# Designing a nanobody against teleost homeodomain-only protein

Target sequence: MSSKAMECMMLAEEQTKVLEDSFTKVTRHPDGTTLMLIAAECGLSEEDTQKWFKLRNAQWRKAEGLPSELGSVLD

Starting nanobody (VHH): EVQLVESGGGLVQPGGSLRLSCAASGRTSDTVAMGWYRQAPGKGRELVAGILVSSGFTGYADSVKGRFTISRDNAKNTLYLQMNSLRPEDTAVYYCAFEQPDPGSDPGDTYKYWGQGTLVTVSS

Backbone model:
């Protein structure tokens, strides 16, 4: 799901590399100065950069095996 | 905790130069971004220039590109802003800010620590 959504952003390989390095080395939730600088470095708007991080966090949570908080009651 | 002290502000004529300094003390090793902001009378605080620590990337507001240069001295924990070709519209209180991860409120969010500001007045 989130991989397909990120593919729809049509990012160049270099842009994705900047974003992934920032996610792993800087923060999973950039805001303020950090968000502006990451966006400028990869050539995206702040809005699109923040959208990418939201999608990437969803992917990260799924990869960590985190259960849905709402689904823990059913099974 | 981080304490930030700005210095170097003052009164300068149009076309002049100033160099601002921001001395950082305390727990600075977790800093992920650094920047200079300014607030002109009656306006909001705006980002002027910043550095991403991990990559060393520097970014600037369009209004100051080519005139201002941000730099740091890691050994002295000091952030600089060299301001050249100053204009009256650069008049503002300048603040430095250090951003660090906030492990307590939202994983991966950052907190900003601010100095008290230094006044730059550009007037003939």
């Amino acid at each position: 799901m989130s991989s397909k959504a990120m593919e729809c952003m049509m990012l160049a390989e270099e842009q994705t590399k900047v974003l992934e390095d920032s996610f792993t080395k800087v923060t999973r939730h950039p805001d303020g100065t950090t968000l502006m600088l990451i966006a400028a470095e990869c050539g995206l708007s702040e809005e699109d950069t923040q959208k990418w991080f939201k999608l990437r966090n969803a992917q990260w949570r799924k990869a960590e095996g985190l259960p849905s908080e709402l689904g823990s009651v059913l099974d | 905790e981080v304490q930030l002290v700005e210095s170097g502000g003052g009164l300068v004529q149009p076309g002049g130069s100033l160099r601002l300094s921001c001395a950082a003390s305390g727990r600075t090793s977790d800093t992920v971004a650094m920047g200079w902001y300014r607030q002109a009378p009656g306006k909001g605080r705006e980002l002027v220039a910043g550095i991403l620590v991990s990559s060393g990337f520097t970014g600037y507001a369009d209004s100051v590109k080519g005139r201002f240069t941000i730099s740091r001295d890691n050994a002295k924990n000091t952030l600089y802003l060299q301001m050249n070709s100053l204009r009256p519209e650069d008049t503002a209180v300048y603040y430095c800010a250090f951003e660090q991860p906030d492990p307590g409120s939202d994983p991966g969010d950052t907190y900003k620590y601010w100095g008290q500001g230094t006044l730059v007045t550009v007037s003939s």

The site on homeodomain-only protein is mostly helical. It offers the hydrophobic Val26, Met36, Leu37 and Ile38 alongside the polar Lys25, Thr33, Thr34 and Glu41, plus a loop carrying Thr27, Arg28, His29 and Asp31. The starting nanobody meets the helices with all three CDRs and its framework, and CDR3 also reaches the loop. Numbering is sequential along each chain, not by an antibody scheme.

All structures and outcomes here are computed estimates of interface quality, and none has been checked by experiment. Each variant is built on the running best, initially the starting design.

## CDR2 and the helix around target Glu41

Phe57→Ser in CDR2 ranks lower than the starting design. The phenyl ring lies against target Leu37, Ala40 and Glu41, and with serine the complex cannot be modelled confidently. A small polar side chain probably leaves this patch uncovered.

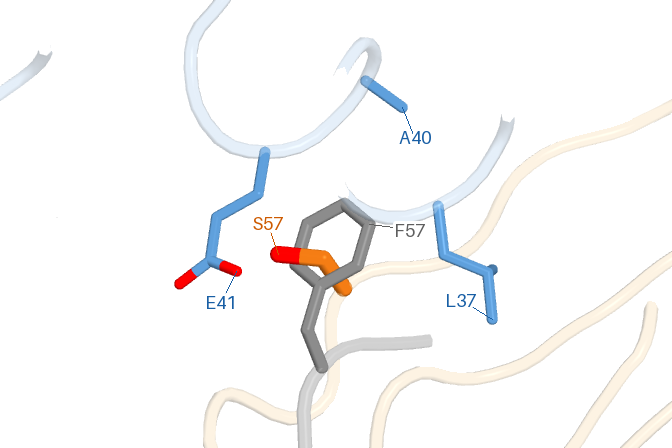
Phe57→Ser beside target Leu37, Ala40 and Glu41, with the old side chain in gray, the new one in orange and target residues in blue. Only one of the repeated predictions is pictured each time, with dashes for its possible hydrogen bonds; some don't hold up in repeat predictions, and the text doesn't count them.

Ser55→Phe, in the same loop, is disfavored by the calculation. Serine hydrogen-bonds to target Glu41, which a phenyl ring cannot do. No reliable binding mode emerges, so the lost hydroxyl and the added bulk are both possible causes.

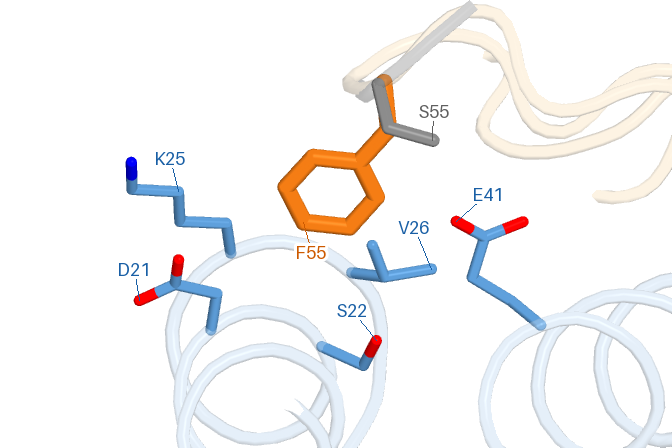
Ser55→Phe with target Lys25, Val26 and Glu41.

For Phe57→Leu, the predicted effect is negative. Leucine keeps a hydrophobic group where the ring meets target Leu37, Ala40 and Glu41, yet the nanobody's placement is uncertain. Hydrophobicity alone seems insufficient, and the ring's size or flat face may matter.

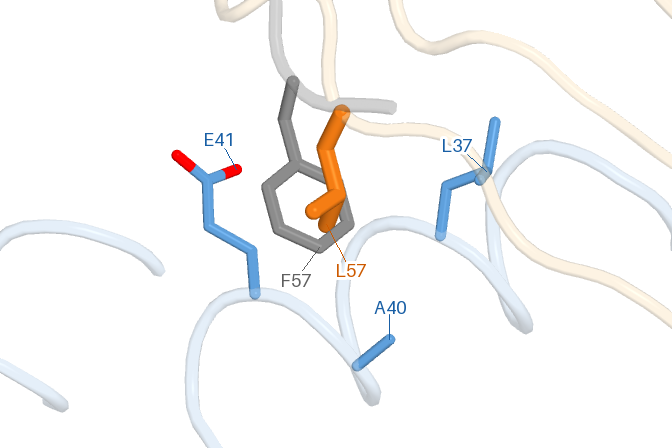
Phe57→Leu beside target Leu37, Ala40 and Glu41.

## The target loop and the neighboring helical surface

Gly108→Tyr in CDR3 ranks about level with the starting design and is not kept. The backbone hydrogen bond to target Thr27 survives, and the new ring rests against Thr27 and Arg28. Extra contact does not automatically improve a design.

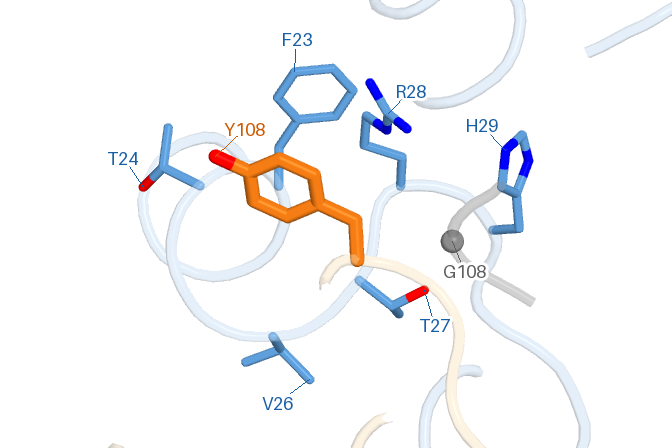
Gly108→Tyr at target Thr27, Arg28 and His29.

Leu52→Ile in CDR2 ranks far higher and becomes the running best. Both isomers contact target Leu37 and Ile38, so the contact partners do not explain the gain, though isoleucine's branching near the backbone may fit better. Elsewhere, binder Glu99 no longer sits close to target Asp31, which may ease repulsion between the two acids.

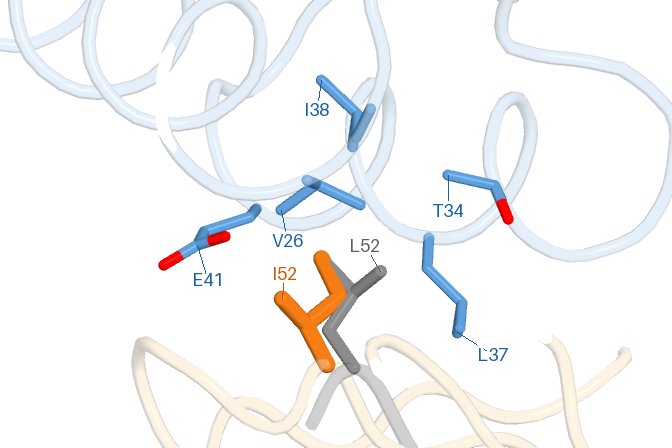
Leu52→Ile with target Val26, Leu37 and Ile38.

Ser55→Met, made with Ile52 in place, scores far below the running best. The hydrogen bond to target Glu41 gives way to packing against Asp21, Lys25 and Val26. Binder Ile52 and Phe57 pick up contacts, but Val32, Tyr37 and Ser54 lose their packing on target Val26, Thr33 and Lys25, respectively. The longer side chain appears to shift the whole interface.

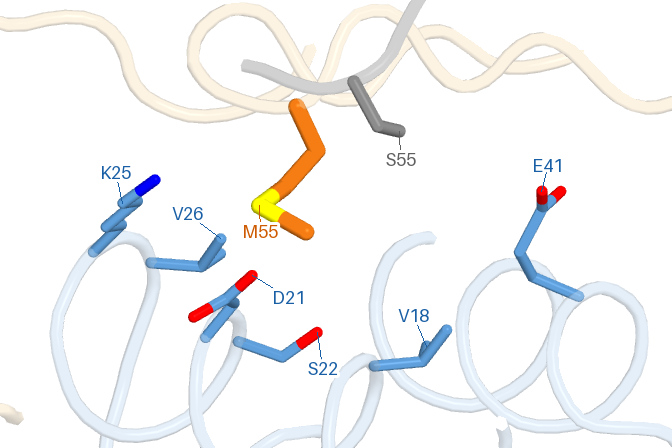
Ser55→Met among target Asp21, Lys25, Val26 and Glu41.

Gly108→Asp is expected to reduce affinity sharply. Aspartate keeps the backbone bond to target Thr27 and gains packing and a salt bridge with Arg28. However, it loses the backbone-to-backbone hydrogen bond that glycine makes with Arg28 in the running best. That pairing may be worth more than the added charge attraction.

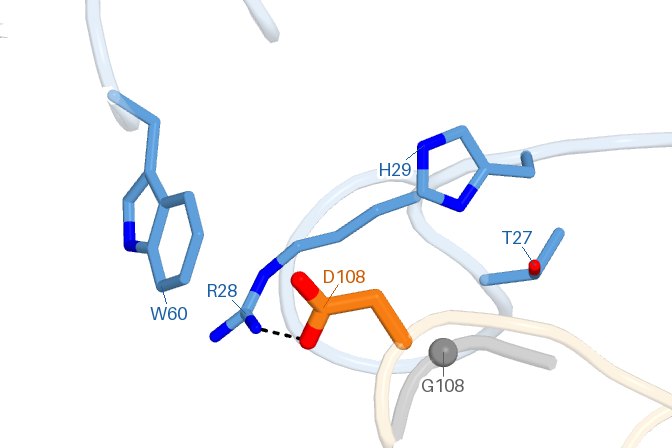
Gly108→Asp beside target Thr27, Arg28 and His29.

## Around target Val26, Thr34 and Leu37

Val32→Ile in CDR1 ranks far lower. Valine sits against target Val26, and adding a single carbon leaves no trustworthy model of the complex. This hydrophobic contact may have little room to spare.

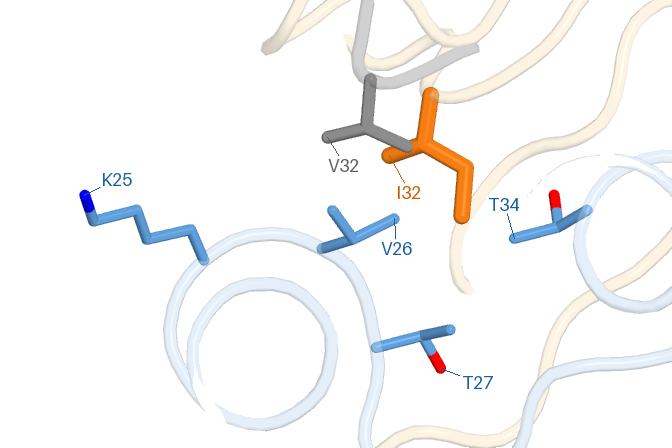
Val32→Ile with target Lys25, Val26 and Thr27.

The calculation strongly disfavors Glu99→Lys in CDR3. Glutamate both hydrogen-bonds to and packs against target Thr34. Although a positive charge might seem suited to nearby target Asp31, lysine gives no dependable pose, perhaps because it cannot accept a hydrogen bond from the threonine.

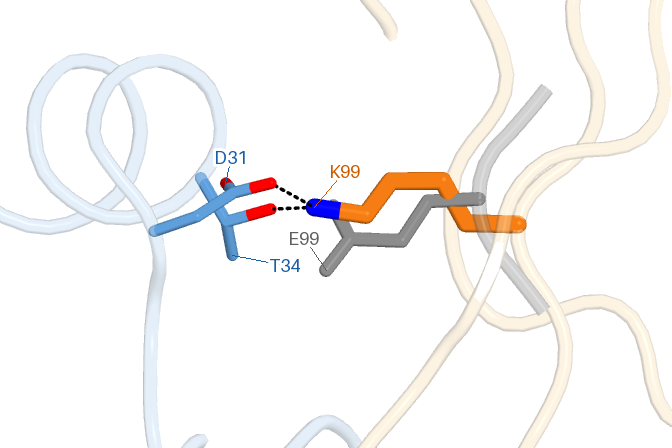
Glu99→Lys near target Asp31 and Thr34.

Gly50→Ser in CDR2 has a large negative predicted effect. Glycine only grazes target Leu37, and the serine variant cannot be placed with confidence. Having no side chain here may be what lets the target helix approach.

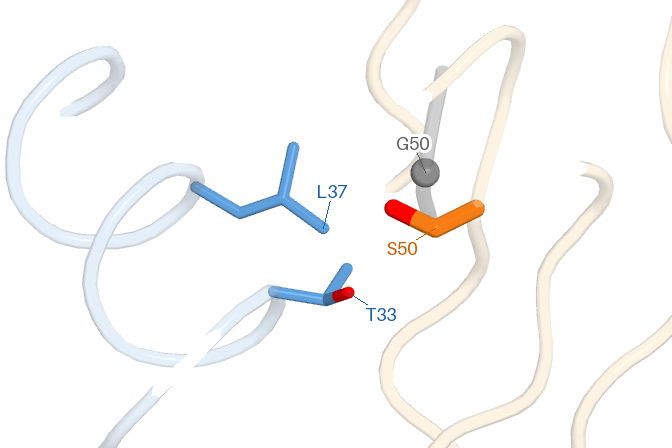
Gly50→Ser near target Thr33 and Leu37.

Ile52→Tyr scores far below the running best. Isoleucine nestles against target Leu37 and Ile38, whereas tyrosine yields no convincing complex. Its large ring and polar tip plausibly fit poorly in a spot that suits a compact aliphatic group.

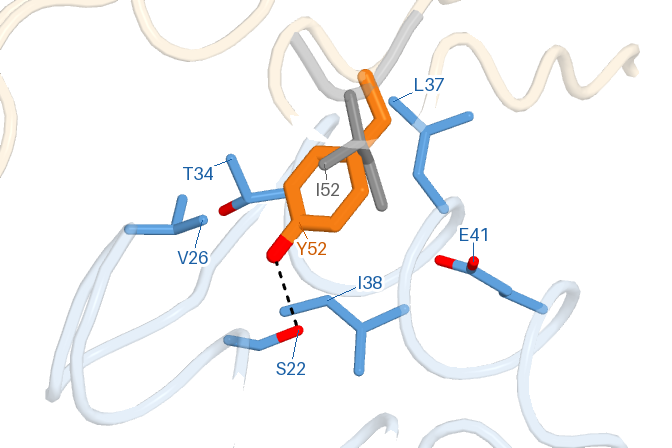
Ile52→Tyr among target Val26, Leu37, Ile38 and Glu41.

## CDR3 at target His29, and the residues facing Leu37

Pro107→Asp in CDR3 ranks higher and is carried forward with Ile52. In the preceding running best, proline only brushes target Arg28. Aspartate packs against target His29, hydrogen-bonds to it through both backbone and side chain, and forms a salt bridge with target Arg61. Binder Asp106 also gains a backbone hydrogen bond to Arg28. An acid probably suits these basic surroundings, and removing proline's ring may let the loop adjust.

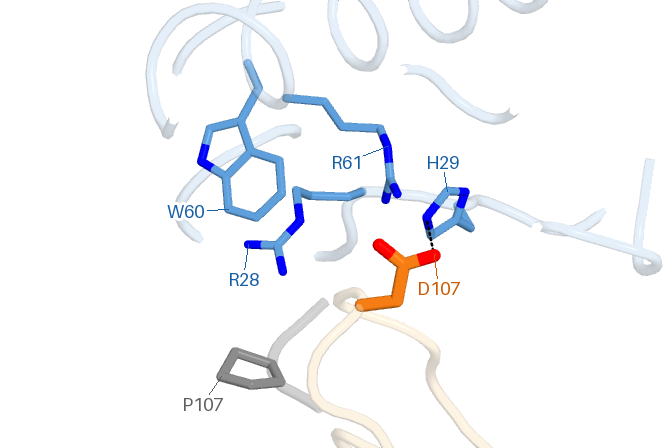
Pro107→Asp with target Arg28, His29, Trp60 and Arg61, the old binder laid onto the new pose.

Ala33→Val in CDR1 is favored by the calculation and joins the running best. Alanine has no consistent target contact, while valine lightly touches target Val26, Thr34 and Leu37. It may fill a small gap well enough to offset the loss of the hydrogen bond between framework Tyr37 and target Thr33.

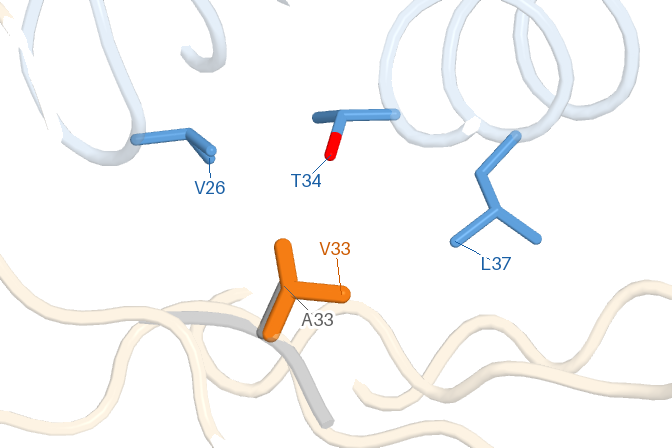
Ala33→Val facing target Val26, Thr34 and Leu37.

Gly50→Ser, now tried with Val33 and Asp107 present, ranks far lower. Serine packs against target Leu37, as does binder Phe57, and the Tyr37 hydrogen bond returns. In exchange, binder Leu47 and Glu99 lose their packing on target Leu37 and Thr34, respectively, and Asp107 loses a hydrogen bond to His29. Even a small side chain here seems to disturb the surrounding fit.

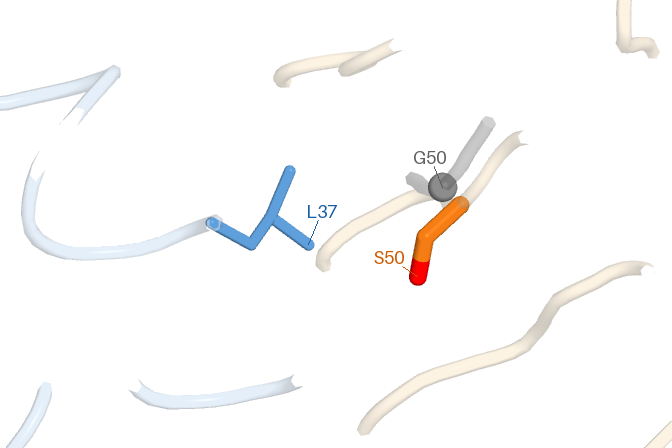
Gly50→Ser beside target Leu37.

Asp109→Leu in CDR3 leaves the ranking essentially unchanged and is not adopted. Aspartate skims target Thr27 and His29, while leucine packs against His29. Binder Tyr37 regains its bond to target Thr33, but Asp107 loses one to His29, so the changes may cancel.

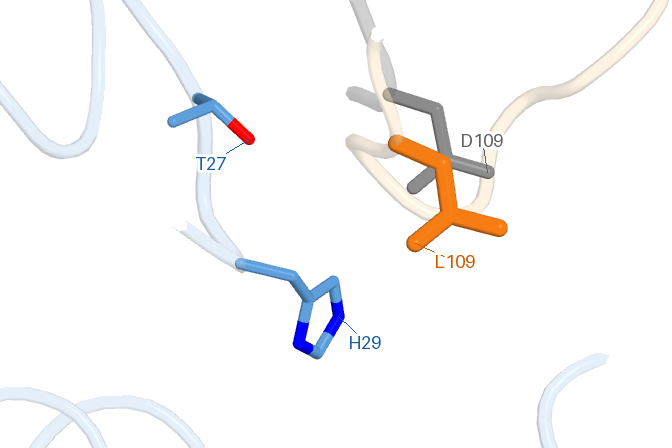
Asp109→Leu near target Thr27 and His29.

## CDR2 over target Ala40

Phe57→Arg is expected to reduce affinity greatly. In the running best the ring covers target Ala40 and Glu41. Arginine could in principle pair with that glutamate, but no well-defined pose results. A flexible, charged chain is apparently a poor substitute for the ring.

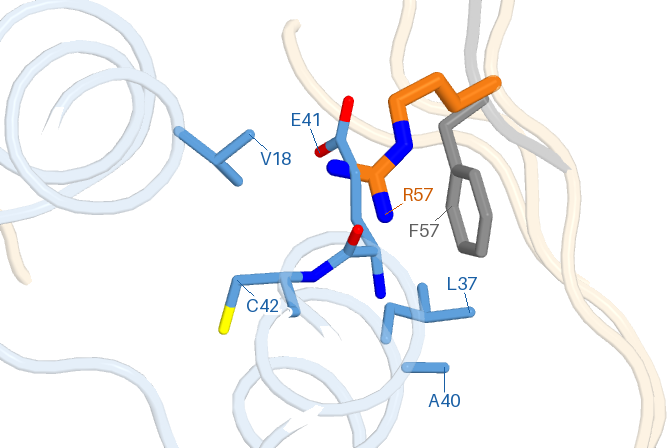
Phe57→Arg laid onto the earlier design's pose, with target Leu37, Ala40 and Glu41.

Phe57→Asn scores far below the running best. Asparagine keeps contact with target Glu41 but not Ala40. The Tyr37 hydrogen bond reappears, while binder Glu99 and Thr110 lose their packing on target Thr34 and Thr27, respectively. The ring may therefore help seat the nanobody well beyond CDR2.

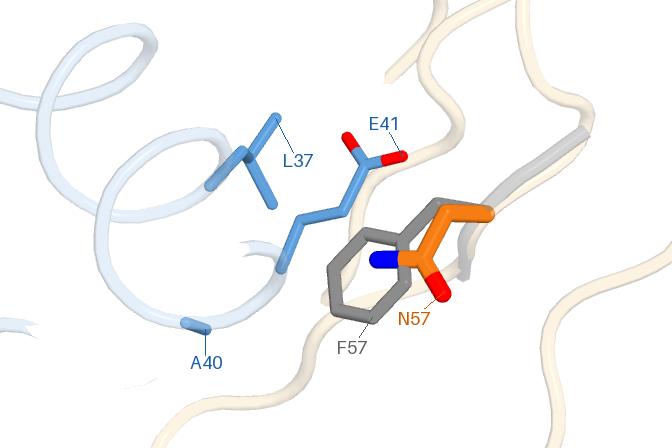
Phe57→Asn beside target Leu37, Ala40 and Glu41.

## The interface as a whole

The overall best design is Ala33→Val/Leu52→Ile/Pro107→Asp, which ranks far above the start and has a confidently predicted interface.

Final sequence: EVQLVESGGGLVQPGGSLRLSCAASGRTSDTVVMGWYRQAPGKGRELVAGIIVSSGFTGYADSVKGRFTISRDNAKNTLYLQMNSLRPEDTAVYYCAFEQPDPGSDDGDTYKYWGQGTLVTVSS

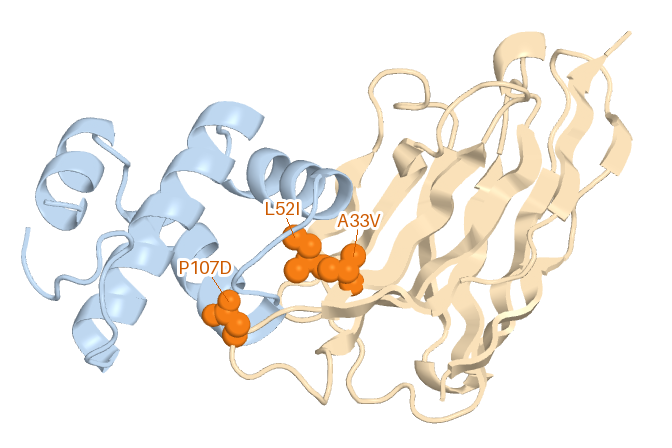
The final complex, with the target in pale blue, the binder in pale orange and the substituted side chains as orange spheres.

On the helices, the predictions favor closely fitted hydrophobic side chains: binder Ile52 against target Leu37 and Ile38, Phe57 over Ala40 and Glu41, Val32 on Val26, and Val33 in light contact beside it. Framework Tyr37 and Leu47 cover target Thr33, with Leu47 extending to Met36 and Leu37. The favored polar partners are a small hydroxyl at binder position 55 for target Glu41 and a glutamate at 99 for Thr34, even though that glutamate again lies near target Asp31 in the final model.

Along the target loop, the predictions favor backbone hydrogen bonds from binder residues 106 to 108, with aspartate at 107 engaging His29 and glycine at 108 pairing with Arg28. Binder Lys112 adds a salt bridge to target Asp31. The bridge to target Arg61 is not among the final contacts, so it is a less certain feature to design around.

The calculations argue against replacing the ring at binder position 57, enlarging 32, 50 or 55, putting tyrosine at 52, reversing the charge at 99, or placing aspartate at 108. Extra packing at 108 or 109 brings no predicted gain.